Nanobody design against a cyanobacterial nuclease domain protein

The target is the Phage-Barnase-EndoU-ColicinE5/D-RelE like nuclease 2 domain-containing protein from Cyanophyceae.

Target sequence: MTTAATFYCPHLNANITLSRSRAQHIIEQHPHTWPDFRTEIAATLANPDRIFPSKSDPEAQQFVKWFNTIRTGRYMIVIVVSQNDLDRHWIITAYTMRKLPKHKQYRT

Starting nanobody, numbered sequentially along its chain: EVQLVESGGGLVQAGGSLRLSCVASGITVSDAALAWYRQPPGNERDWVATIVDDYTSYADSVKGRFTVSRDNAKNTLYLQMNSLEPEDTATYYCWDLERQIWGQGTLVTVSS

Predicted structure:
């Protein structure tokens, strides 16, 4: 896995990696998001407005933050997967949206 | 339009094996972040396994018995379930982490 960027996340007390393959996924699937909103992705992981699912779900978390500066106001969404036994975390995707959908995030 | 369609569920005796399939359309399985969840009767959905790129992870209750894999040519996600126990009885769902889309589910019943 080749690294494109690293972001500190206080919630995880760990660094989160964006691989080159995941960066390319964002470029292809979510135009004008990477690297254009690198700062907003960093801010979302550093100080999110909300995290879904919240606490005991070890595989994936969705970090969410509002930015007035993204095309007159949009949420940044960053999805992170964690390998808890190695304390490794990486971004699987990031994108923006005007409104949050009603989330039916599954929790145990 | 993204769709996930699970199949392969059924009735199996304890100790047996099943392989579940999740056929995807509208996405490329090799690029997607996918997971298996299960919902036991009368209970909440529980995470089972995740696969993204070269990474796989499993819930403690299924480690060593279940294996997640992909066939990129068939655009299909698999869950191989071995050494099945009655507590594995559930409806199994395929989940796209990014698009937050569920399949319809496939029922697995494990009898004693």
């Amino acid at each position: 896995m080749t690294t494109a960027a690293t972001f500190y996340c206080p919630h995880l007390n760990a660094n989160i990696t964006l691989s080159r393959s995941r960066a390319q996924h964002i470029i292809e699937q979510h135009p004008h998001t990477w690297p254009d909103f690198r700062t907003e992705i960093a801010a979302t992981l550093a100080n999110p407005d909300r995290i879904f699912p919240s606490k005991s779900d070890p595989e994936a978390q969705q970090f969410v933050k509002w930015f007035n500066t993204i095309r007159t106001g949009r949420y940044m969404i960053v999805i992170v997967v964690s390998q808890n036994d190695l304390d490794r975390h990486w971004i699987i995707t990031a994108y923006t949206m005007r409104k949050l959908p009603k989330h039916k995030q599954y929790r145990t | 339009e993204v769709q996930l369609v699970e199949s392969g569920g059924g009735l199996v005796q304890a100790g047996g094996s099943l392989r579940l399939s999740c056929v995807a359309s509208g996405i490329t399985v090799s690029d997607a972040a996918l997971a298996w969840y299960r919902q036991p009767p009368g209970n909440e959905r529980d995470w089972v396994a995740t696969i993204v790129d070269d990474y796989t992870s499993y819930a403690d209750s299924v480690k060593g018995r279940f294996t997640v894999s992909r066939d990129n040519a068939k655009n299909t996600l698999y869950l191989q379930m071995n050494s099945l126990e009655p507590e594995d009885t559930a409806t199994y769902y395929c989940w796209d982490l990014e698009r937050q889309i569920w399949g319809q589910g496939t029922l697995v019943t494990v009898s004693s």

All structures and outcomes here are computed predictions, not experimental measurements.

Q: The binder's D31, in CDR1, holds target R22 by a salt bridge and a backbone hydrogen bond, and both touches and hydrogen-bonds to target H25. Its Y55, in CDR2, rests on target V81, Q83 and W90. Would D31L with Y55W be a predicted gain or loss for binding?

A: A large loss. The variant cannot be placed reliably on the target. Leucine gives up the charge facing R22 and tryptophan needs more room, so either replacement could be responsible.

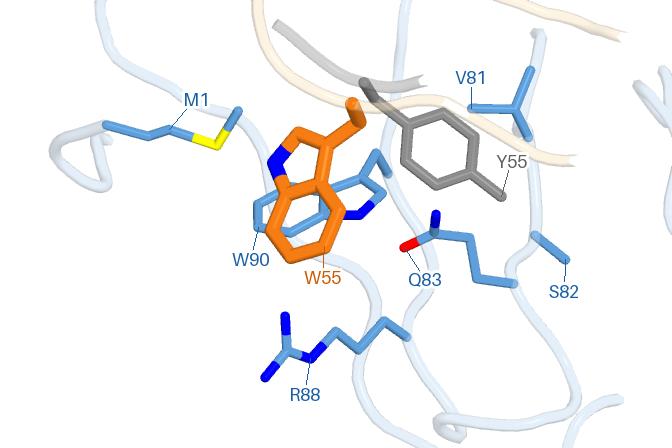
Y55W beside target V81, Q83 and W90, with the old side chain gray, the new one orange and target residues blue. These views use one predicted model apiece and draw its polar contacts as dashes; the text follows the consensus of the predictions, so the two can differ.

Q: The binder's D53, in CDR2, hydrogen-bonds to target S21 and pairs with R22, while its L97, in CDR3, leans on target A60. Up, down or flat: predicted binding after D53E and L97M?

A: Down. E53 keeps both polar interactions and also lies against R22, and M97 still meets A60. These contacts do not explain the decline, though longer, more flexible side chains may cost more to hold in place.

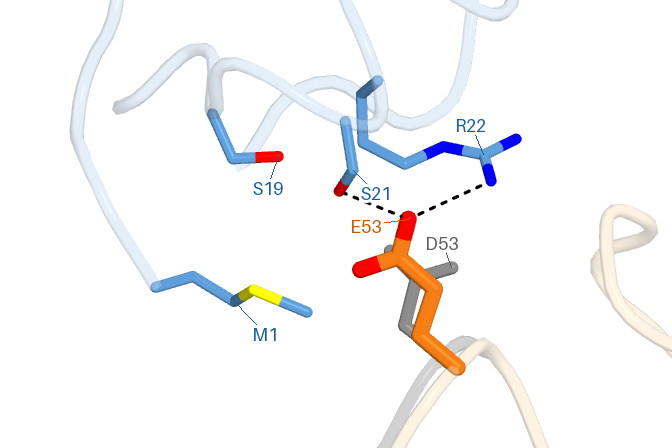
D53E near target S21 and R22.

Q: Take D53Q alone, at the binder position that engages target S21 and R22. Where does the prediction sort it: stronger binder, weaker binder or no change?

A: Much weaker binder, with no dependable placement. Glutamine can hydrogen-bond, but it is neutral and longer than aspartate. A short acid probably suits the spot beside R22 better.

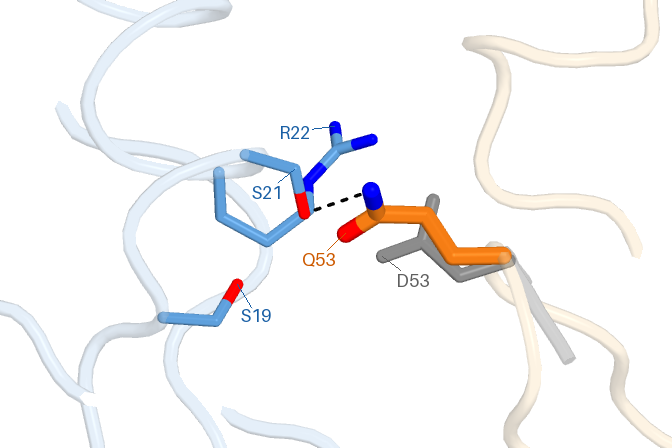
D53Q with target S19, S21 and R22.

Q: This step combines D31P, where the binder meets target R22 and H25, with Q100N in CDR3, where glutamine hydrogen-bonds to target H103. Is it a predicted downgrade from the incumbent, our best design so far?

A: Yes, a severe downgrade, and the binding arrangement is uncertain. Proline removes the charge and constrains the backbone, while asparagine shortens the reach toward H103. Their effects cannot be separated.

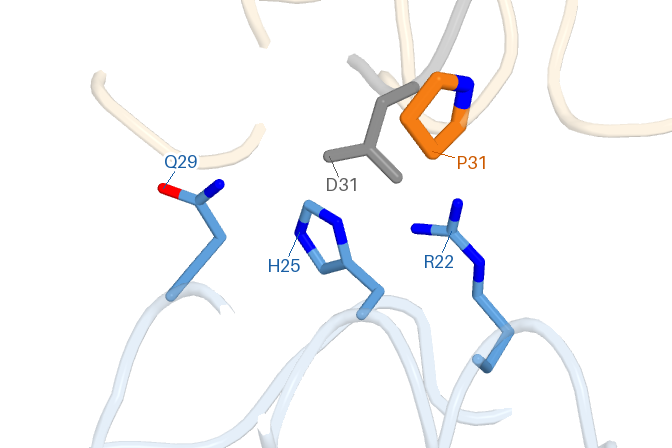
D31P near target R22, H25 and Q29.

Q: The binder's L97 sits against target A60. Should we expect L97A to boost binding?

A: No, expect a steep decline. No trustworthy complex emerges. Leucine's bulk probably fills a nonpolar space, or supports CDR3, in a way that a methyl group cannot.

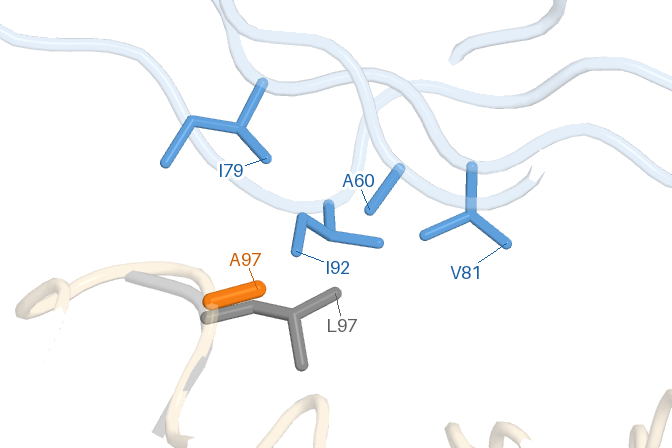
L97A among target A60, I79, V81 and I92.

Q: The binder's S57, in CDR2, has no lasting contact with the target. Would S57W be a gain or a loss for modelled binding?

A: A gain. W57 lies across target V81, Q83 and W90. Binder Y55 leaves W90 and hydrogen-bonds to the backbone of target M1, and binder L97 picks up V81. The broad indole ring likely buries surface that serine left uncovered. This design becomes the incumbent.

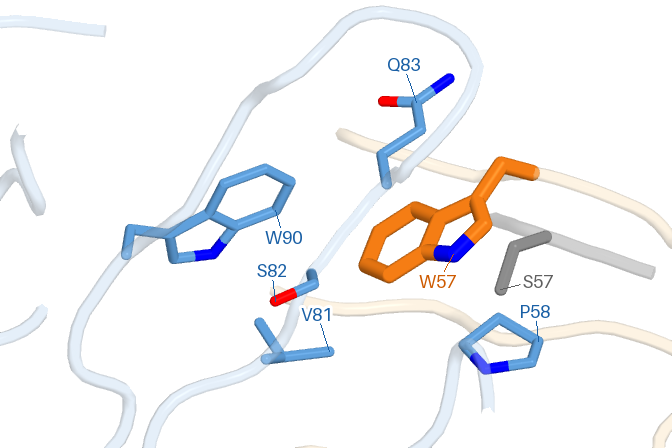
S57W beside target V81, Q83 and W90.

Q: In the incumbent, A33 of CDR1 touches target I92, and the binder's Q100 now hydrogen-bonds to target Q62. Is predicted binding up, down or flat after A33M and Q100A?

A: Far down, with no credible docking. Methionine may crowd a space sized for alanine, and A100 has no side-chain group for hydrogen bonding. Either could account for the result.

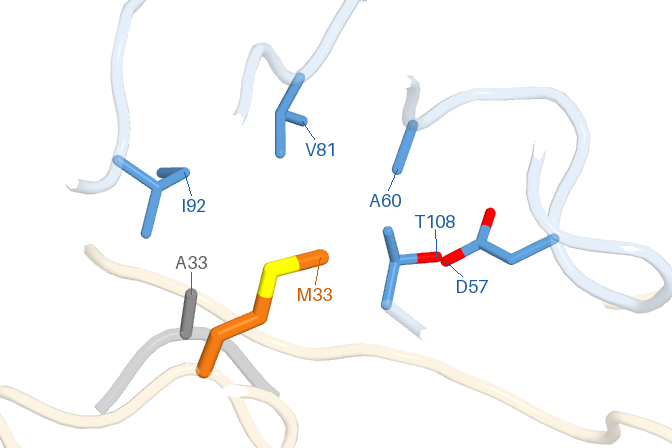
A33M near target A60, V81 and I92.

Q: The binder's L97 now rests on target V81 and I92. Which bin does the prediction give L97I: stronger, weaker or no change?

A: Essentially no change. I97 keeps V81 but not I92, while binder Y55 trades its bond to target M1 for a return to W90. Set beside the alanine result, this suggests that nonpolar bulk matters more than exact branching. The incumbent keeps leucine.

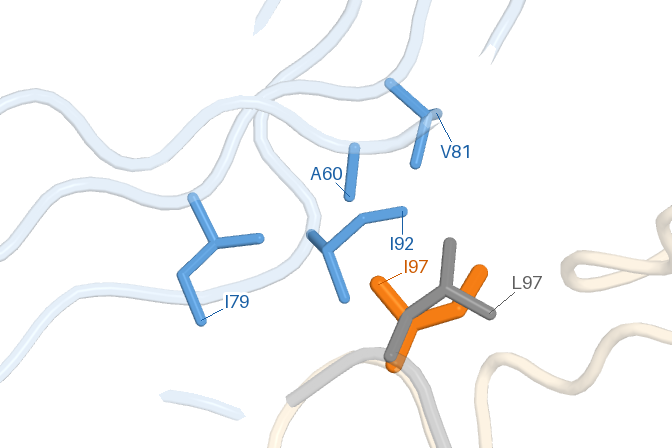
L97I beside target V81 and I92.

Q: The binder's D53 engages target S21 and R22, and its Y55 lies on target M1 and bonds to that residue's backbone. Should D53V with Y55V be considered a predicted downgrade?

A: Yes, a downgrade. V53 only grazes S21 and R22, and V55 hardly reaches M1. Valine offers neither charge nor side-chain hydrogen bonds, a plausible cause. Why this pair suffers less than D53Q did is unclear, though the incumbent now has W57.

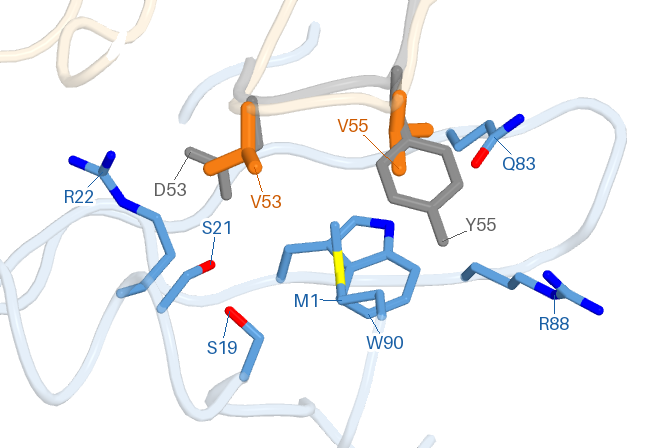
D53V and Y55V with target M1, S21 and R22.

Q: In CDR3, E98 hydrogen-bonds to target H25, H30 and T93 and also presses against T93. Its neighbor R99 just brushes target H25 and Q29. Should we expect a boost in binding from E98S with R99S?

A: No, expect a sharp decline. S98 makes only faint contact with target H25, I79, I92 and T93, and S99 has no stable partner. Binder D31 stops resting on H25, and Y55 again swaps its M1 bond for W90. Serine seems too short for the polar pocket that glutamate reaches, although R99S may contribute.

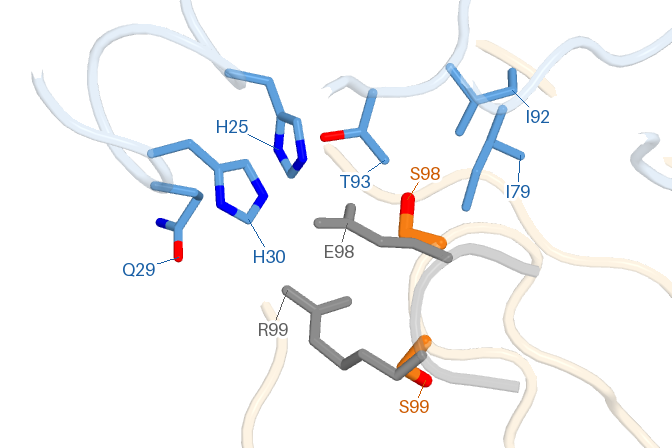
E98S and R99S near target H25, Q29, H30 and T93.

Q: The binder's Q100 hydrogen-bonds to target Q62. Is Q100E a gain or a loss for predicted binding?

A: A gain. E100 keeps that bond and adds a salt bridge to target K104, although binder L97 slips off V81. Glutamate has nearly the shape of glutamine, so the benefit probably comes from placing a negative charge near the lysine. The incumbent now carries S57W and Q100E.

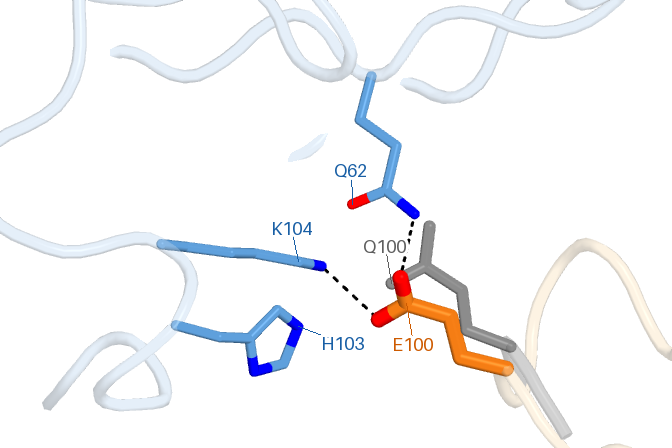
Q100E with target Q62, H103 and K104.

Q: The binder's R99 skims target H25 and Q29, and its E100 links Q62 and K104. After R99Q and E100N, is computed binding up, down or flat?

A: Sharply down. Q99 finds no regular partner, and N100 bonds to the backbone of K104, giving up Q62 and the salt bridge. New contacts from binder D53, W57 and W102 to target R22, S82 and Q105, respectively, do not compensate. The lost charge pair is a likely cause, but R99Q is not excluded.

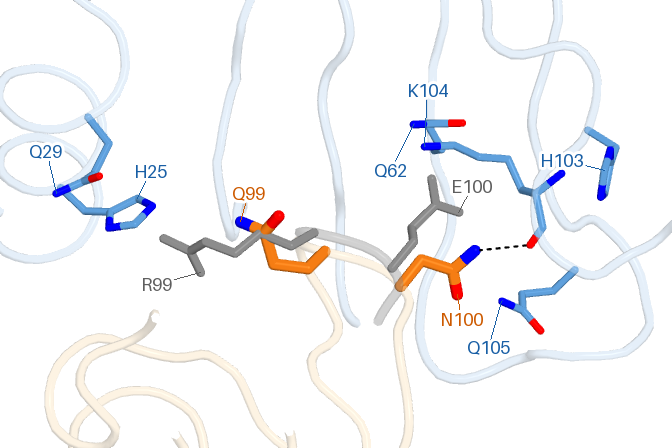
R99Q and E100N near target H25, Q29, Q62 and K104.

Q: Now D31L comes alone, replacing the binder aspartate that holds target R22 and H25. Does the prediction make it a stronger binder, a weaker binder or no different?

A: A much weaker binder. L31 retains the backbone hydrogen bond to R22 but loses the salt bridge and the hold on H25, while binder W57 adds contact with target S82. This step isolates position 31 and suggests that the carboxylate itself is important.

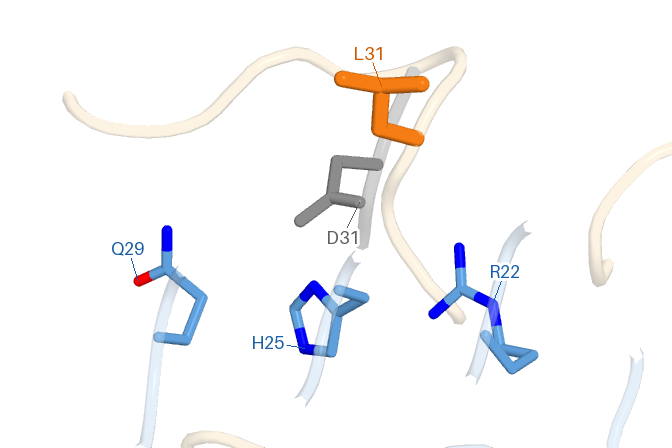
D31L beside target R22 and H25.

Q: The binder's D53 serves target S21 and R22, and its E100 serves Q62 and K104. Would the prediction count D53Y with E100V as a downgrade?

A: Yes, a large downgrade, without a convincing bound arrangement. Both replacements remove an acid facing a basic target residue, and tyrosine adds considerable bulk. How the damage divides is unknown.

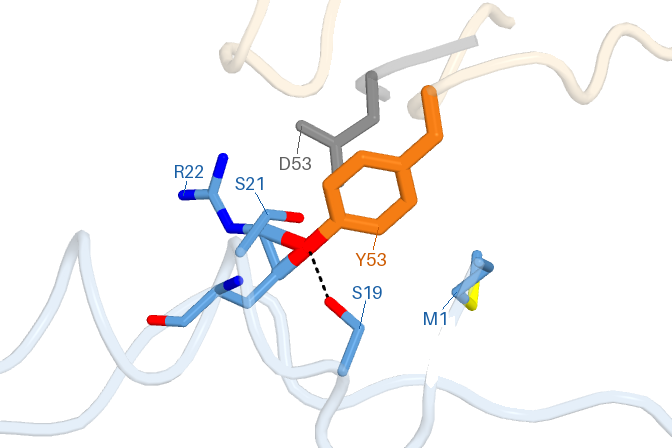
D53Y near target S19, S21 and R22.

Q: In the current incumbent, Y55 rests on target W90, and its CDR2 neighbor T56 makes no persistent contact. Should we expect Y55M with T56I to boost binding?

A: Yes, a boost is likely. M55 stays on W90, I56 remains clear of the target, and binder W57 gains contact with target S82. Flexible methionine may let W57 settle, or isoleucine may steady the local backbone, but neither is tested alone. Both join the incumbent.

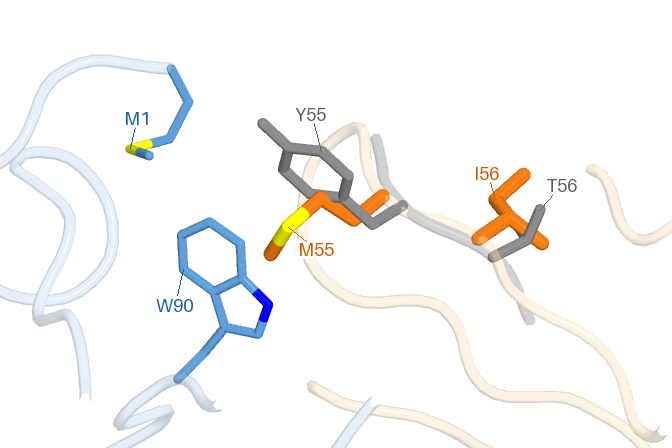
Y55M and T56I with target M1 and W90.

Q: The binder's A33 sits on target I92, and its D53 still engages S21 and R22. Would A33I with D53E be a modelled gain or loss?

A: A large loss. I33 touches target I92 and T93, and E53 keeps the polar interactions while lying against R22, but the nanobody shifts. Its framework residues Y37 and W47 meet target S56, and W47 leaves target E59. Binder K63 loses its salt bridge to target D85, and binder D60 moves away from that same acid. The larger side chains may push the binder out of register, with neither singled out.

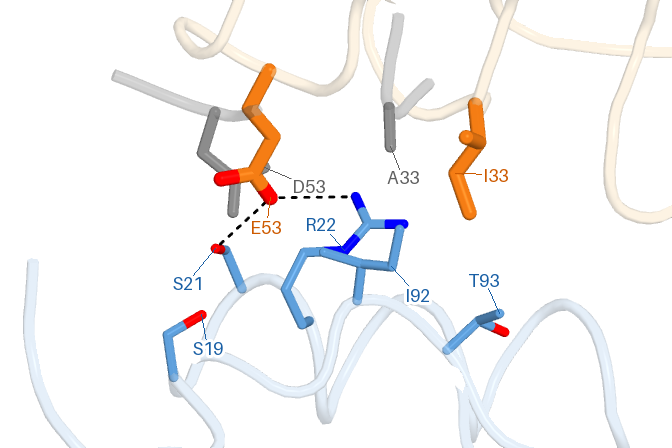
A33I and D53E near target S21, R22, I92 and T93.

Q: The binder's V52, in CDR2, nestles against target R22 and I92. Up, down or flat: predicted binding after V52E?

A: Far down, and the variant has no reliable position on the target. An acid near R22 might look attractive, but this site also faces nonpolar I92 and adjoins binder D53. Burying another negative charge there is probably costly. The incumbent stands.

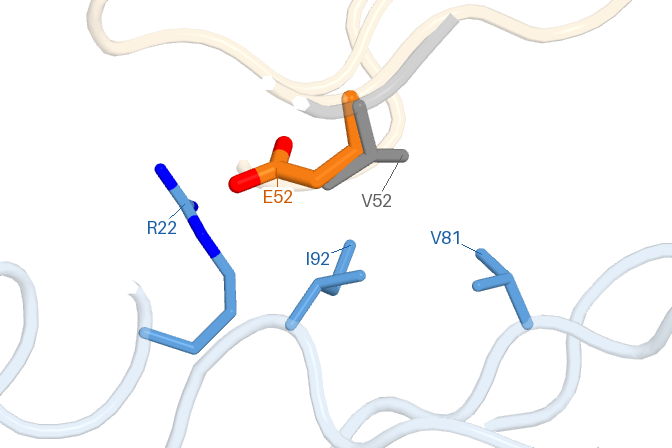
V52E laid onto the earlier design's pose, with target R22, V81 and I92.

The best design overall carries Y55M, T56I, S57W and Q100E. It is predicted to bind far better than the starting nanobody, with a confidently modelled interface.

Final sequence: EVQLVESGGGLVQAGGSLRLSCVASGITVSDAALAWYRQPPGNERDWVATIVDDMIWYADSVKGRFTVSRDNAKNTLYLQMNSLEPEDTATYYCWDLEREIWGQGTLVTVSS

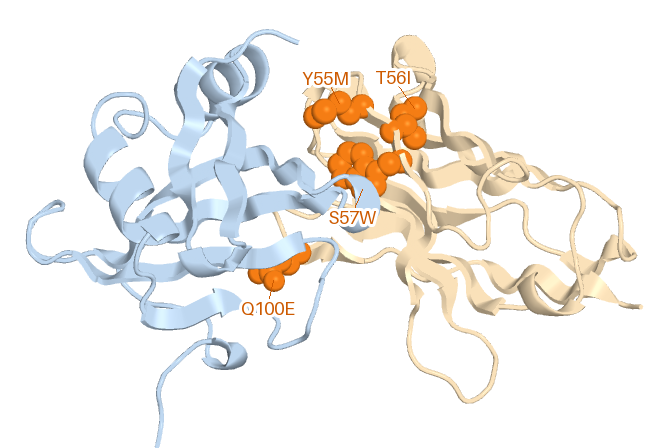
The final complex, with the target pale blue, the binder pale orange and the side chains that differ from the start as orange spheres.

For this target, the predictions favor acids of suitable length at its basic and polar sites. Binder positions 31 and 53 prefer short aspartates around target R22, with D31 also holding H25 and D53 holding S21. Glutamate at 98 reaches target H25, H30 and T93, and glutamate at 100 joins target Q62 and K104.

Elsewhere they favor well-fitted nonpolar side chains: tryptophan at binder position 57 over target V81, S82 and Q83, methionine at 55 against W90 (supported only together with I56), and compact A33 and V52 against I92. Binder position 97 does best with the bulk of leucine or isoleucine, even though it has no steady target contact in the final model.

The predictions discourage neutralizing those acids, shrinking position 97 to alanine, or putting an acid at 52. Lengthening D53 and enlarging A33 also look unpromising, although that evidence comes from paired replacements.